# Substitutions in a minibinder against a hemerythrin-like protein

A histidine, the fourth in an unbroken run of five, lies within the largely helical binding site of a hemerythrin-like domain-containing protein from Pullulanibacillus. The binder is a 67-residue miniprotein that meets this target with two helices. Everything said here about structures and binding comes from computational prediction, not measurement.

Target sequence: MKRHQALIPLSHHHHHGLFLALKLKNAREAKGRWTIEDIYEDAKLFWENGGEDHFREEEEVLFPELAKYKPIEECPEVKEALIEHVKIRALFSQLINDEIAKTDLEAHMHQLGDCLNQHIRREERLIFPLIEQTIPDGTLQTVAHHFHSYEDIYTDS

Starting binder: DEDEEEAYTREEWLRYLQRMLAEMIAEIIELIKNSDDPEEVAELMQDYAEIADDFQASFESLFEEAQ

Co-folded model of the target and the binder:
């Protein structure tokens, strides 16, 4: 099934997040191709270069538009995603602010990676299809004109 | 560390997704090779099975628009 054009920027950012989640879920010294320091820097860049903005666009634009057609109280996957936004923000904040002892860092990265992975899959597999089936095509296109372009944030170099 | 100017074209984005998928699969294979824990291997094999599905909708969108 084709992803709706209005959601493509968010979905592209999700794929970047899935790769980060894979690295976080499996972070440990001398086991993968990426060091703990590499994974930390990737996580920091991902969050600071659009990760939180992505959540805000969903919370402030996309999900409120959905709510006009289907009450959020009747959308259990959207409610779960909002809880995950809170949890993921906290996990990124803890990782970035240097309060985690080195002996606890791998476990923290595993927790963040697991949560991020489940969250992105929930949005891609359940929430985005619900949005595509619920919000009229022209309305969804119009709402998307107000999103920041994650491609601009995502462009490396 | 190449200088990339703007957002990628549809073809450039497709190649980027293919490369990212290949890198994710390579990492899973490396992790399986280095694991002594059967539960960890089972989880990694589950991840391997699901990764193609995670990217499928975007691959389909990019291919269909290229027509």

Each mutant is made from, and compared with, the best design so far. All substitutions are in the binder.

## 1. I51L and D54E

Together, I51L and D54E are predicted to be harmful. In helix 2, I51 only grazes target R121, but D54 forms salt bridges with target R121 and R125 and hydrogen-bonds to target H15. The mutant cannot be placed reliably. Glutamate keeps the charge, so side-chain length or shape may be responsible.

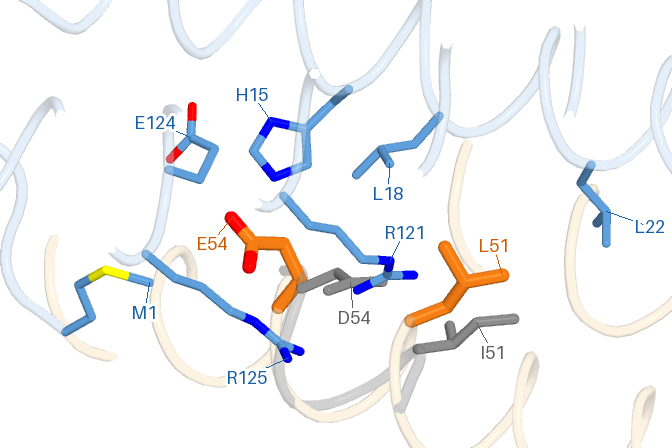
D54E and I51L near target H15, L18, R121 and R125, with old side chains gray, new ones orange and target residues blue. Dashes in these pictures mark polar contacts in a single prediction; a bond that most other predictions lack is treated as absent in the text.

## 2. E50Q and E60S

The E50Q/E60S mutant is a poorer predicted binder, with an uncertain position on the target. E50 loses the charge behind its salt bridge to target R121, and serine shortens a side chain that hydrogen-bonded to the backbone of target M1. Either change could matter.

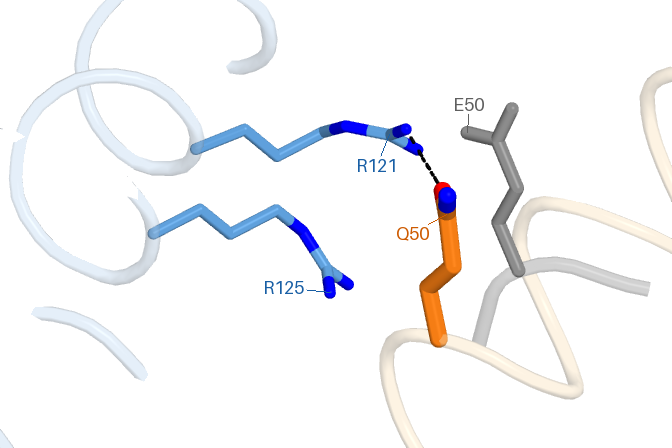
E50Q beside target R121 and R125.

## 3. E27M and S58T

E27M with S58T is predicted to be helpful, and both are kept. In helix 1, methionine gives up glutamate's polar bonds to target R33 and lies against target L22, K23 and W34, a surface that plausibly prefers a nonpolar partner. In helix 2, T58 trades a hydrogen bond to target S11 for contact with target H15.

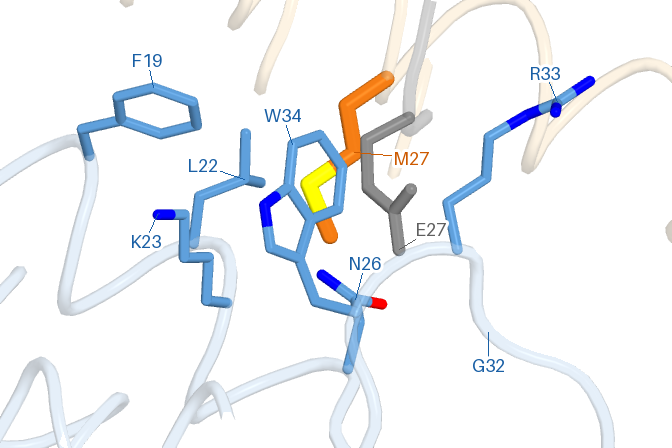
E27M among target L22, K23, R33 and W34.

## 4. E4K, E5H, Y16T and E23T

E4K, E5H, Y16T and E23T are predicted to be harmless but bring no gain, and are not kept. The binder sits differently: position 16 loses its hydrogen bond to target H16, position 23 moves from target F19 to H12, and binder H5 meets target H145. The shift obscures individual effects.

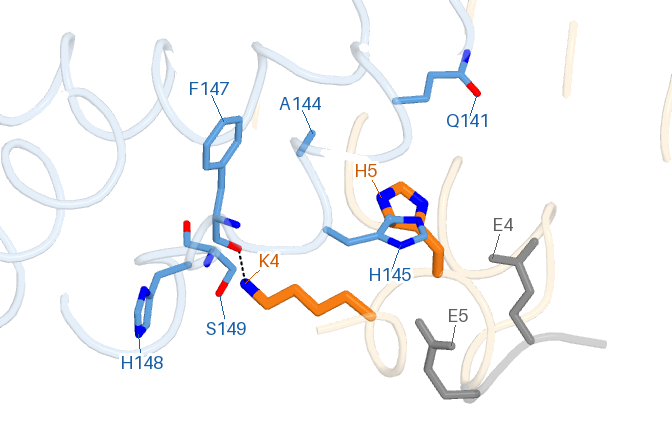
E4K and E5H near target H145 and H148, with the old binder superposed on the new pose.

## 5. Y16W and E43Y

With Y16W and E43Y, the design is expected to be a much weaker binder, and no dependable pose emerges. E43 had no lasting target contact, whereas Y16 hydrogen-bonded to target H16. The bulkier tryptophan may fit poorly there.

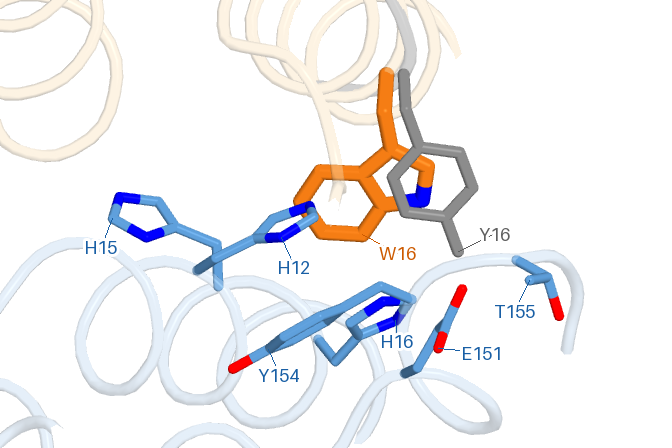
Y16W near target H12, H15, H16 and Y154.

## 6. W13I and Y16D

W13I and Y16D yield a better predicted binder and are carried forward. I13 keeps tryptophan's contact with target H12 and adds target I8. D16 hydrogen-bonds to both target H12 and H16, where tyrosine reached only H16. A short carboxylate is a good acceptor for histidine donors, although the gain belongs to the pair of substitutions.

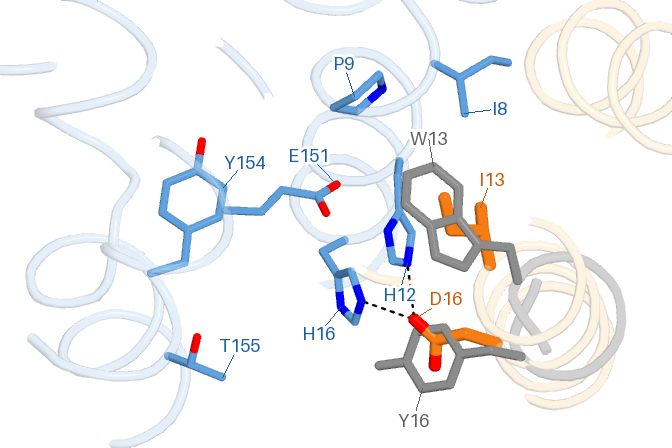
Y16D and W13I beside target I8, H12 and H16.

## 7. A7L, L31P, I51E and F55Q

The combination of A7L, L31P, I51E and F55Q is predicted to be very harmful. The original residues rested against target H148, N26, L22 and H15, respectively, and the mutant has no trustworthy placement. Proline probably disrupts helix 1, while helix 2 loses hydrophobic surface.

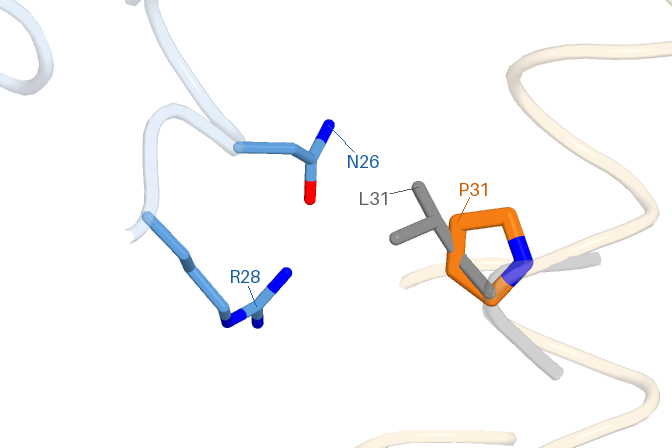
L31P near target N26 and R28, with the mutant superposed on the earlier pose.

## 8. A49I and D53E

A49I and D53E leave predicted binding essentially unchanged and are dropped. Position 49 makes no persistent target contact before or after. The longer E53 reaches target R125, but this new salt bridge brings no evident benefit, perhaps because binder D54 already engages that arginine.

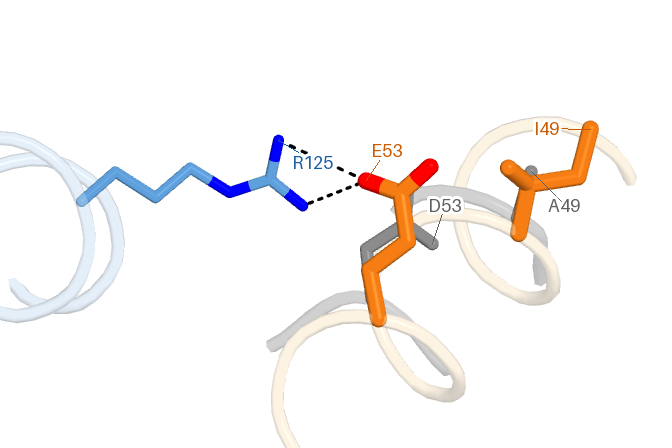
D53E and A49I, with target R125.

## 9. E4M, E23T, D54Q and E64R

The mutant carrying E4M, E23T, D54Q and E64R is a far poorer predicted binder, without a reliable pose. D54Q removes the charge paired with target R125, and E64R puts a positive residue where glutamate paired with target K2. These seem likelier causes than E23T, which was tolerated in mutant 4, or E4M at the interface's edge.

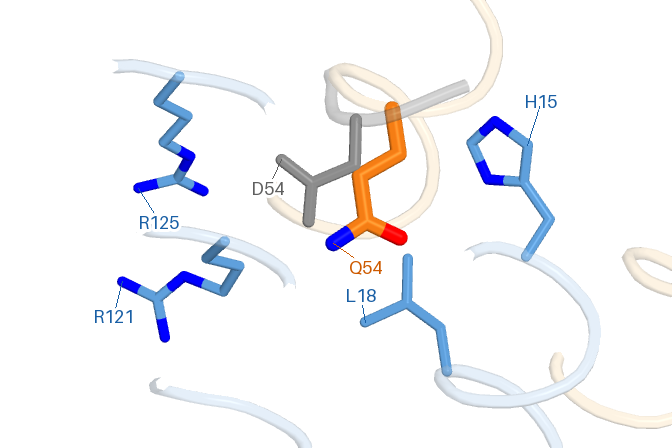
D54Q near target L18, R121 and R125, with the mutant superposed on the earlier pose.

## 10. D47E and A57P

D47E with A57P is expected to give a much weaker binder. The pose changes, taking position 47 from its salt bridge with target K25 to target H15 and the like-charged E124. Position 57 loses its backbone hydrogen bond with target R3. Proline, which lacks an amide hydrogen and distorts helices, is the likelier cause.

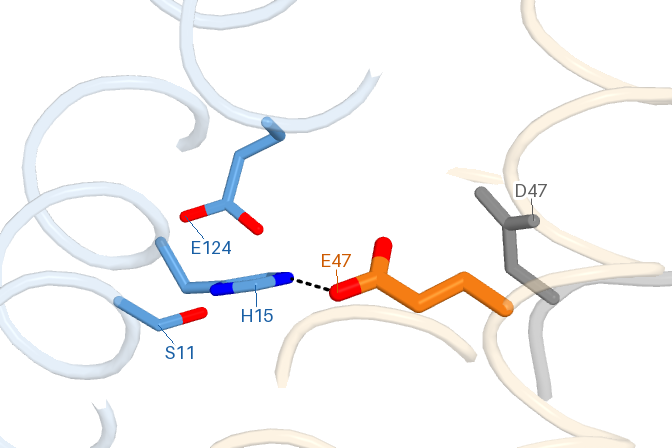
D47E near target S11, H15 and E124, with the old binder superposed on the new pose.

## 11. E12A and S61T

E12A and S61T are predicted to be harmless, with no clear gain, so the best design so far stands. T61 retains serine's hydrogen bond to the backbone of target R3 and adds contact with target Q5 and I8. A12 merely brushes target T155.

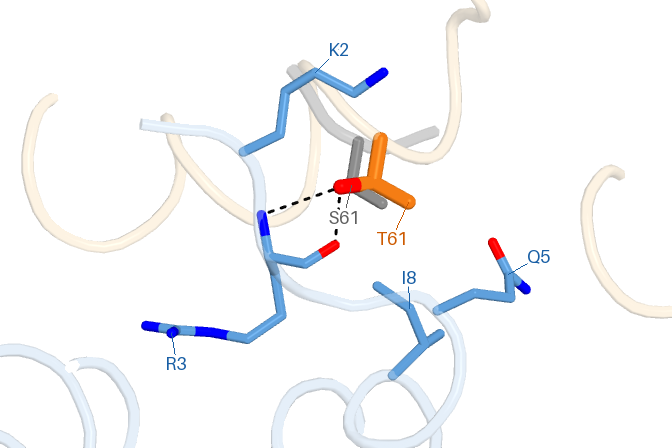
S61T among target K2, R3, Q5 and I8.

## 12. E4L, D16K, I28F and F55M

Introducing E4L, D16K, I28F and F55M is predicted to be very harmful, and leaves the pose unresolved. Lysine cannot accept hydrogen bonds from target H12 and H16 as D16 can. The side chains against target L22 (position 28) and H15 (position 55) also change shape, so several causes are possible.

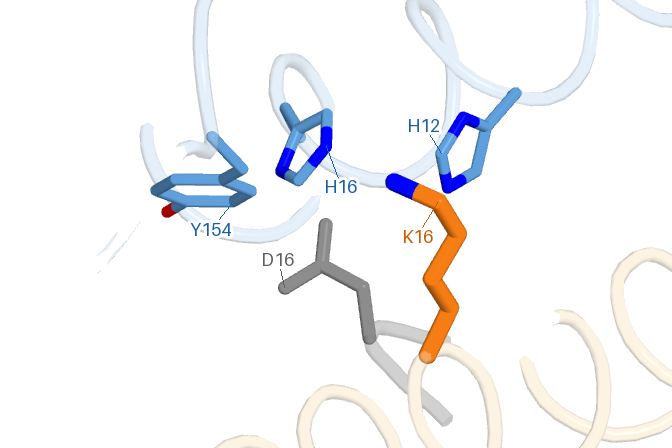
D16K beside target H12, H16 and Y154.

## 13. I13S, M20L, F55E and A57Y

I13S, M20L, F55E and A57Y make a far poorer predicted binder. S13 leaves target I8 and H12 for E151, and E55 loses phenylalanine's contact with target H15. L20 keeps methionine's partners, and Y57 gains contacts along target M1 to R3. The lost hydrophobic packing probably outweighs those gains.

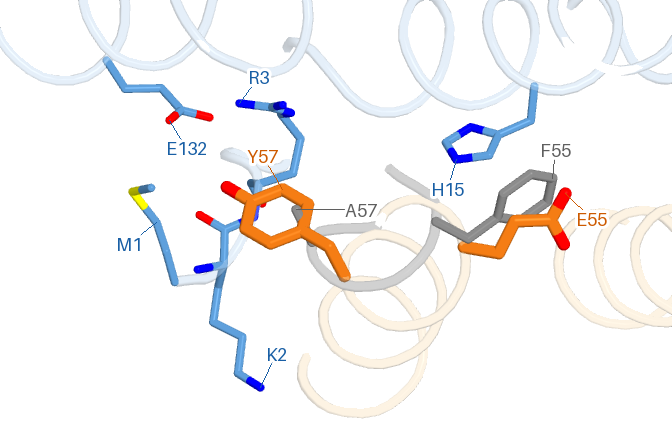
A57Y and F55E, with target M1, K2, R3 and H15.

## 14. I28V and E40R

The I28V/E40R mutant is expected to be a much weaker binder and has no credible pose. Valine shortens the side chain resting on target L22. Arginine replaces the glutamate paired with target R28, probably turning attraction into repulsion.

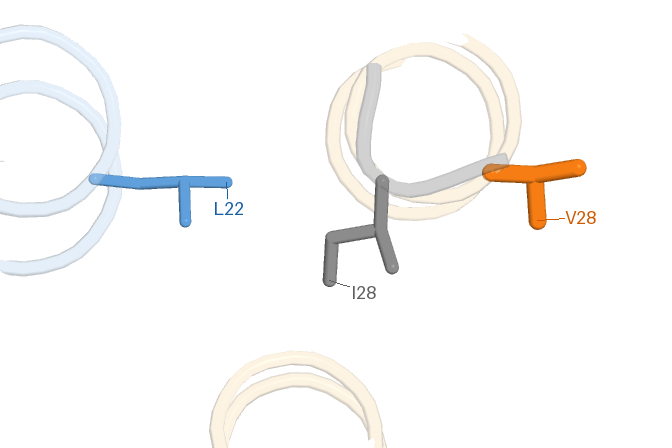
I28V beside target L22, with the mutant superposed on the earlier pose.

## 15. L44E and S61E

L44E and S61E are predicted to be very harmful. E61 swaps the hydrogen bond to the backbone of target R3 for a salt bridge with target K2, and E44 lies against target N26, which leucine hardly reached. Binder M24 and M27 lose contact with target L18 and L22, respectively, but other contacts form, and these changes do not readily explain so large a decline.

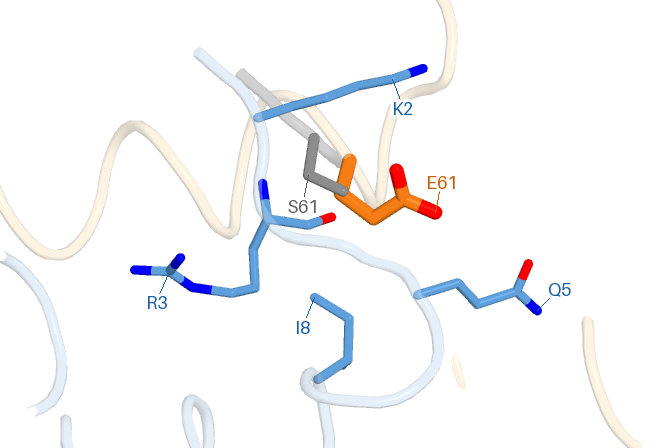
S61E among target K2, R3, Q5 and I8.

## 16. Y8H, E23M, E40W and F55D

Y8H, E23M, E40W and F55D also give a far poorer predicted binder. Position 8 loses contact with target H12, while M23 stays on target F19. W40 touches target N26 and R28 but cannot form a salt bridge. D55 hydrogen-bonds to target H15, which may be a poor replacement for aromatic packing.

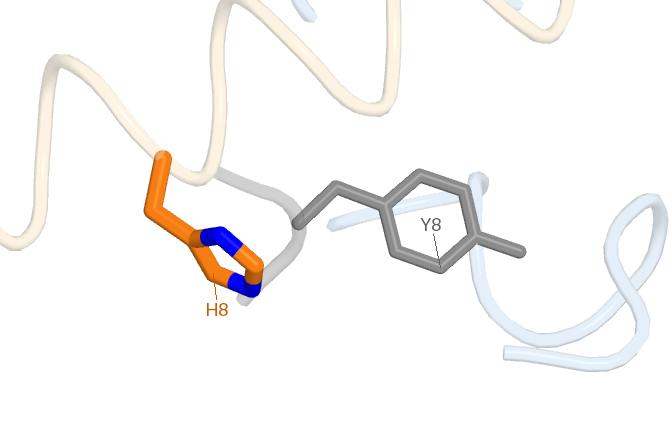
Y8H, with the old binder superposed on the new pose and no target residue close enough to draw.

## 17. M20L, E23G, D47E and S61T

With M20L, E23G, D47E and S61T, the design is expected to be a stronger binder, and all are retained. The longer E47 pairs with target R121 as well as K25, which points further to proline as the problem in mutant 10. L20 still covers target H15, H16 and F19, while G23 gives up most contact with F19. T61 keeps its hydrogen bond to target R3 and adds target I8. No substitution can be credited alone.

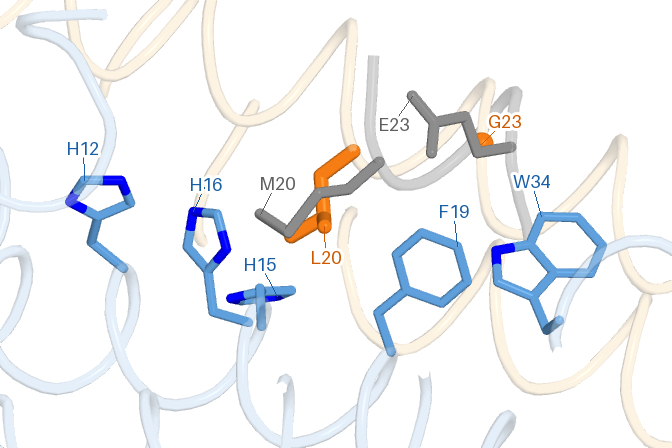
M20L and E23G near target H15, H16 and F19.

## 18. I13R and F55I

I13R with F55I is predicted to be harmful. R13 keeps target I8 and H12, adding contact with P9 and a hydrogen bond to H12. I55 still touches target H15, though without an aromatic ring. Binder M24 loses contact with target L18, and binder D54 no longer lies against target R121, so looser central packing may be responsible.

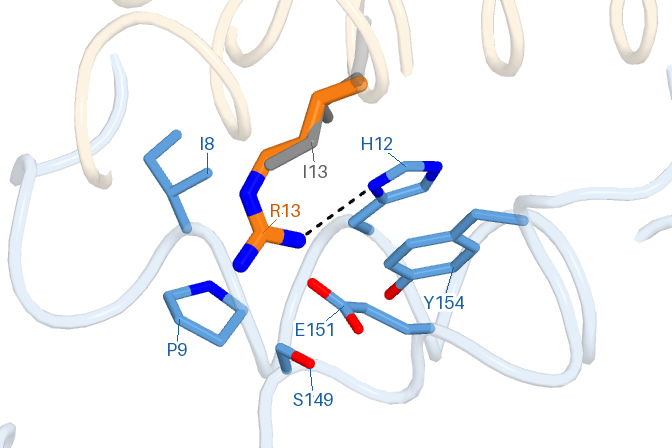
I13R near target I8, P9 and H12.

## The resulting design

Mutant 17 is the best overall. It carries W13I, Y16D, M20L, E23G, E27M, D47E, S58T and S61T, and is a far better predicted binder than the starting design, with a confidently modelled interface.

Final binder: DEDEEEAYTREEILRDLQRLLAGMIAMIIELIKNSDDPEEVAELMQEYAEIADDFQATFETLFEEAQ

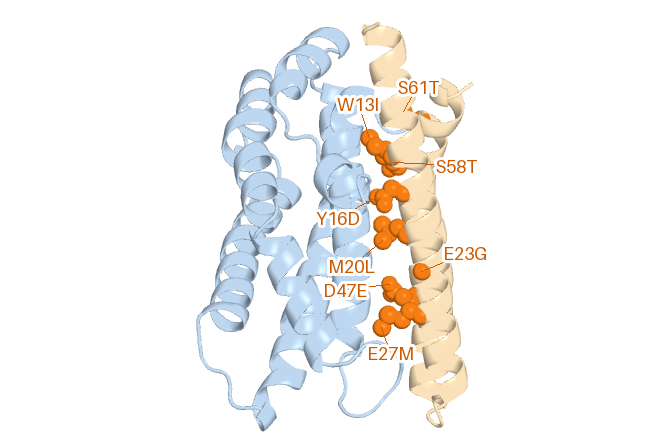
The final complex, with the target pale blue, the binder pale orange and side chains that differ from the start as orange spheres.

## What the target favors

The predictions favor a hydrophobic face on helix 1. Binder I13, L17, L20, M24, M27 and I28 cover the target from I8 and H12 through H15, L18, F19 and L22 to W34. Within this face, a short acceptor such as D16 suits target H12 and H16.

On helix 2, they favor acids opposite the target's basic residues: E40 with R28, E47 with K25 and R121, E50 with R125, D54 with R121 and R125, and E64 with K2. Binder F55 and T58 lie against target H15, while binder A57 and T61 hydrogen-bond to the backbone of target R3.

The changes to avoid are helical prolines, removal or reversal of these acidic charges, and tryptophan or lysine at position 16. Every mutant replacing D54 or F55 is also a poorer predicted binder. Because substitutions always come in groups, these preferences for individual positions remain inferences.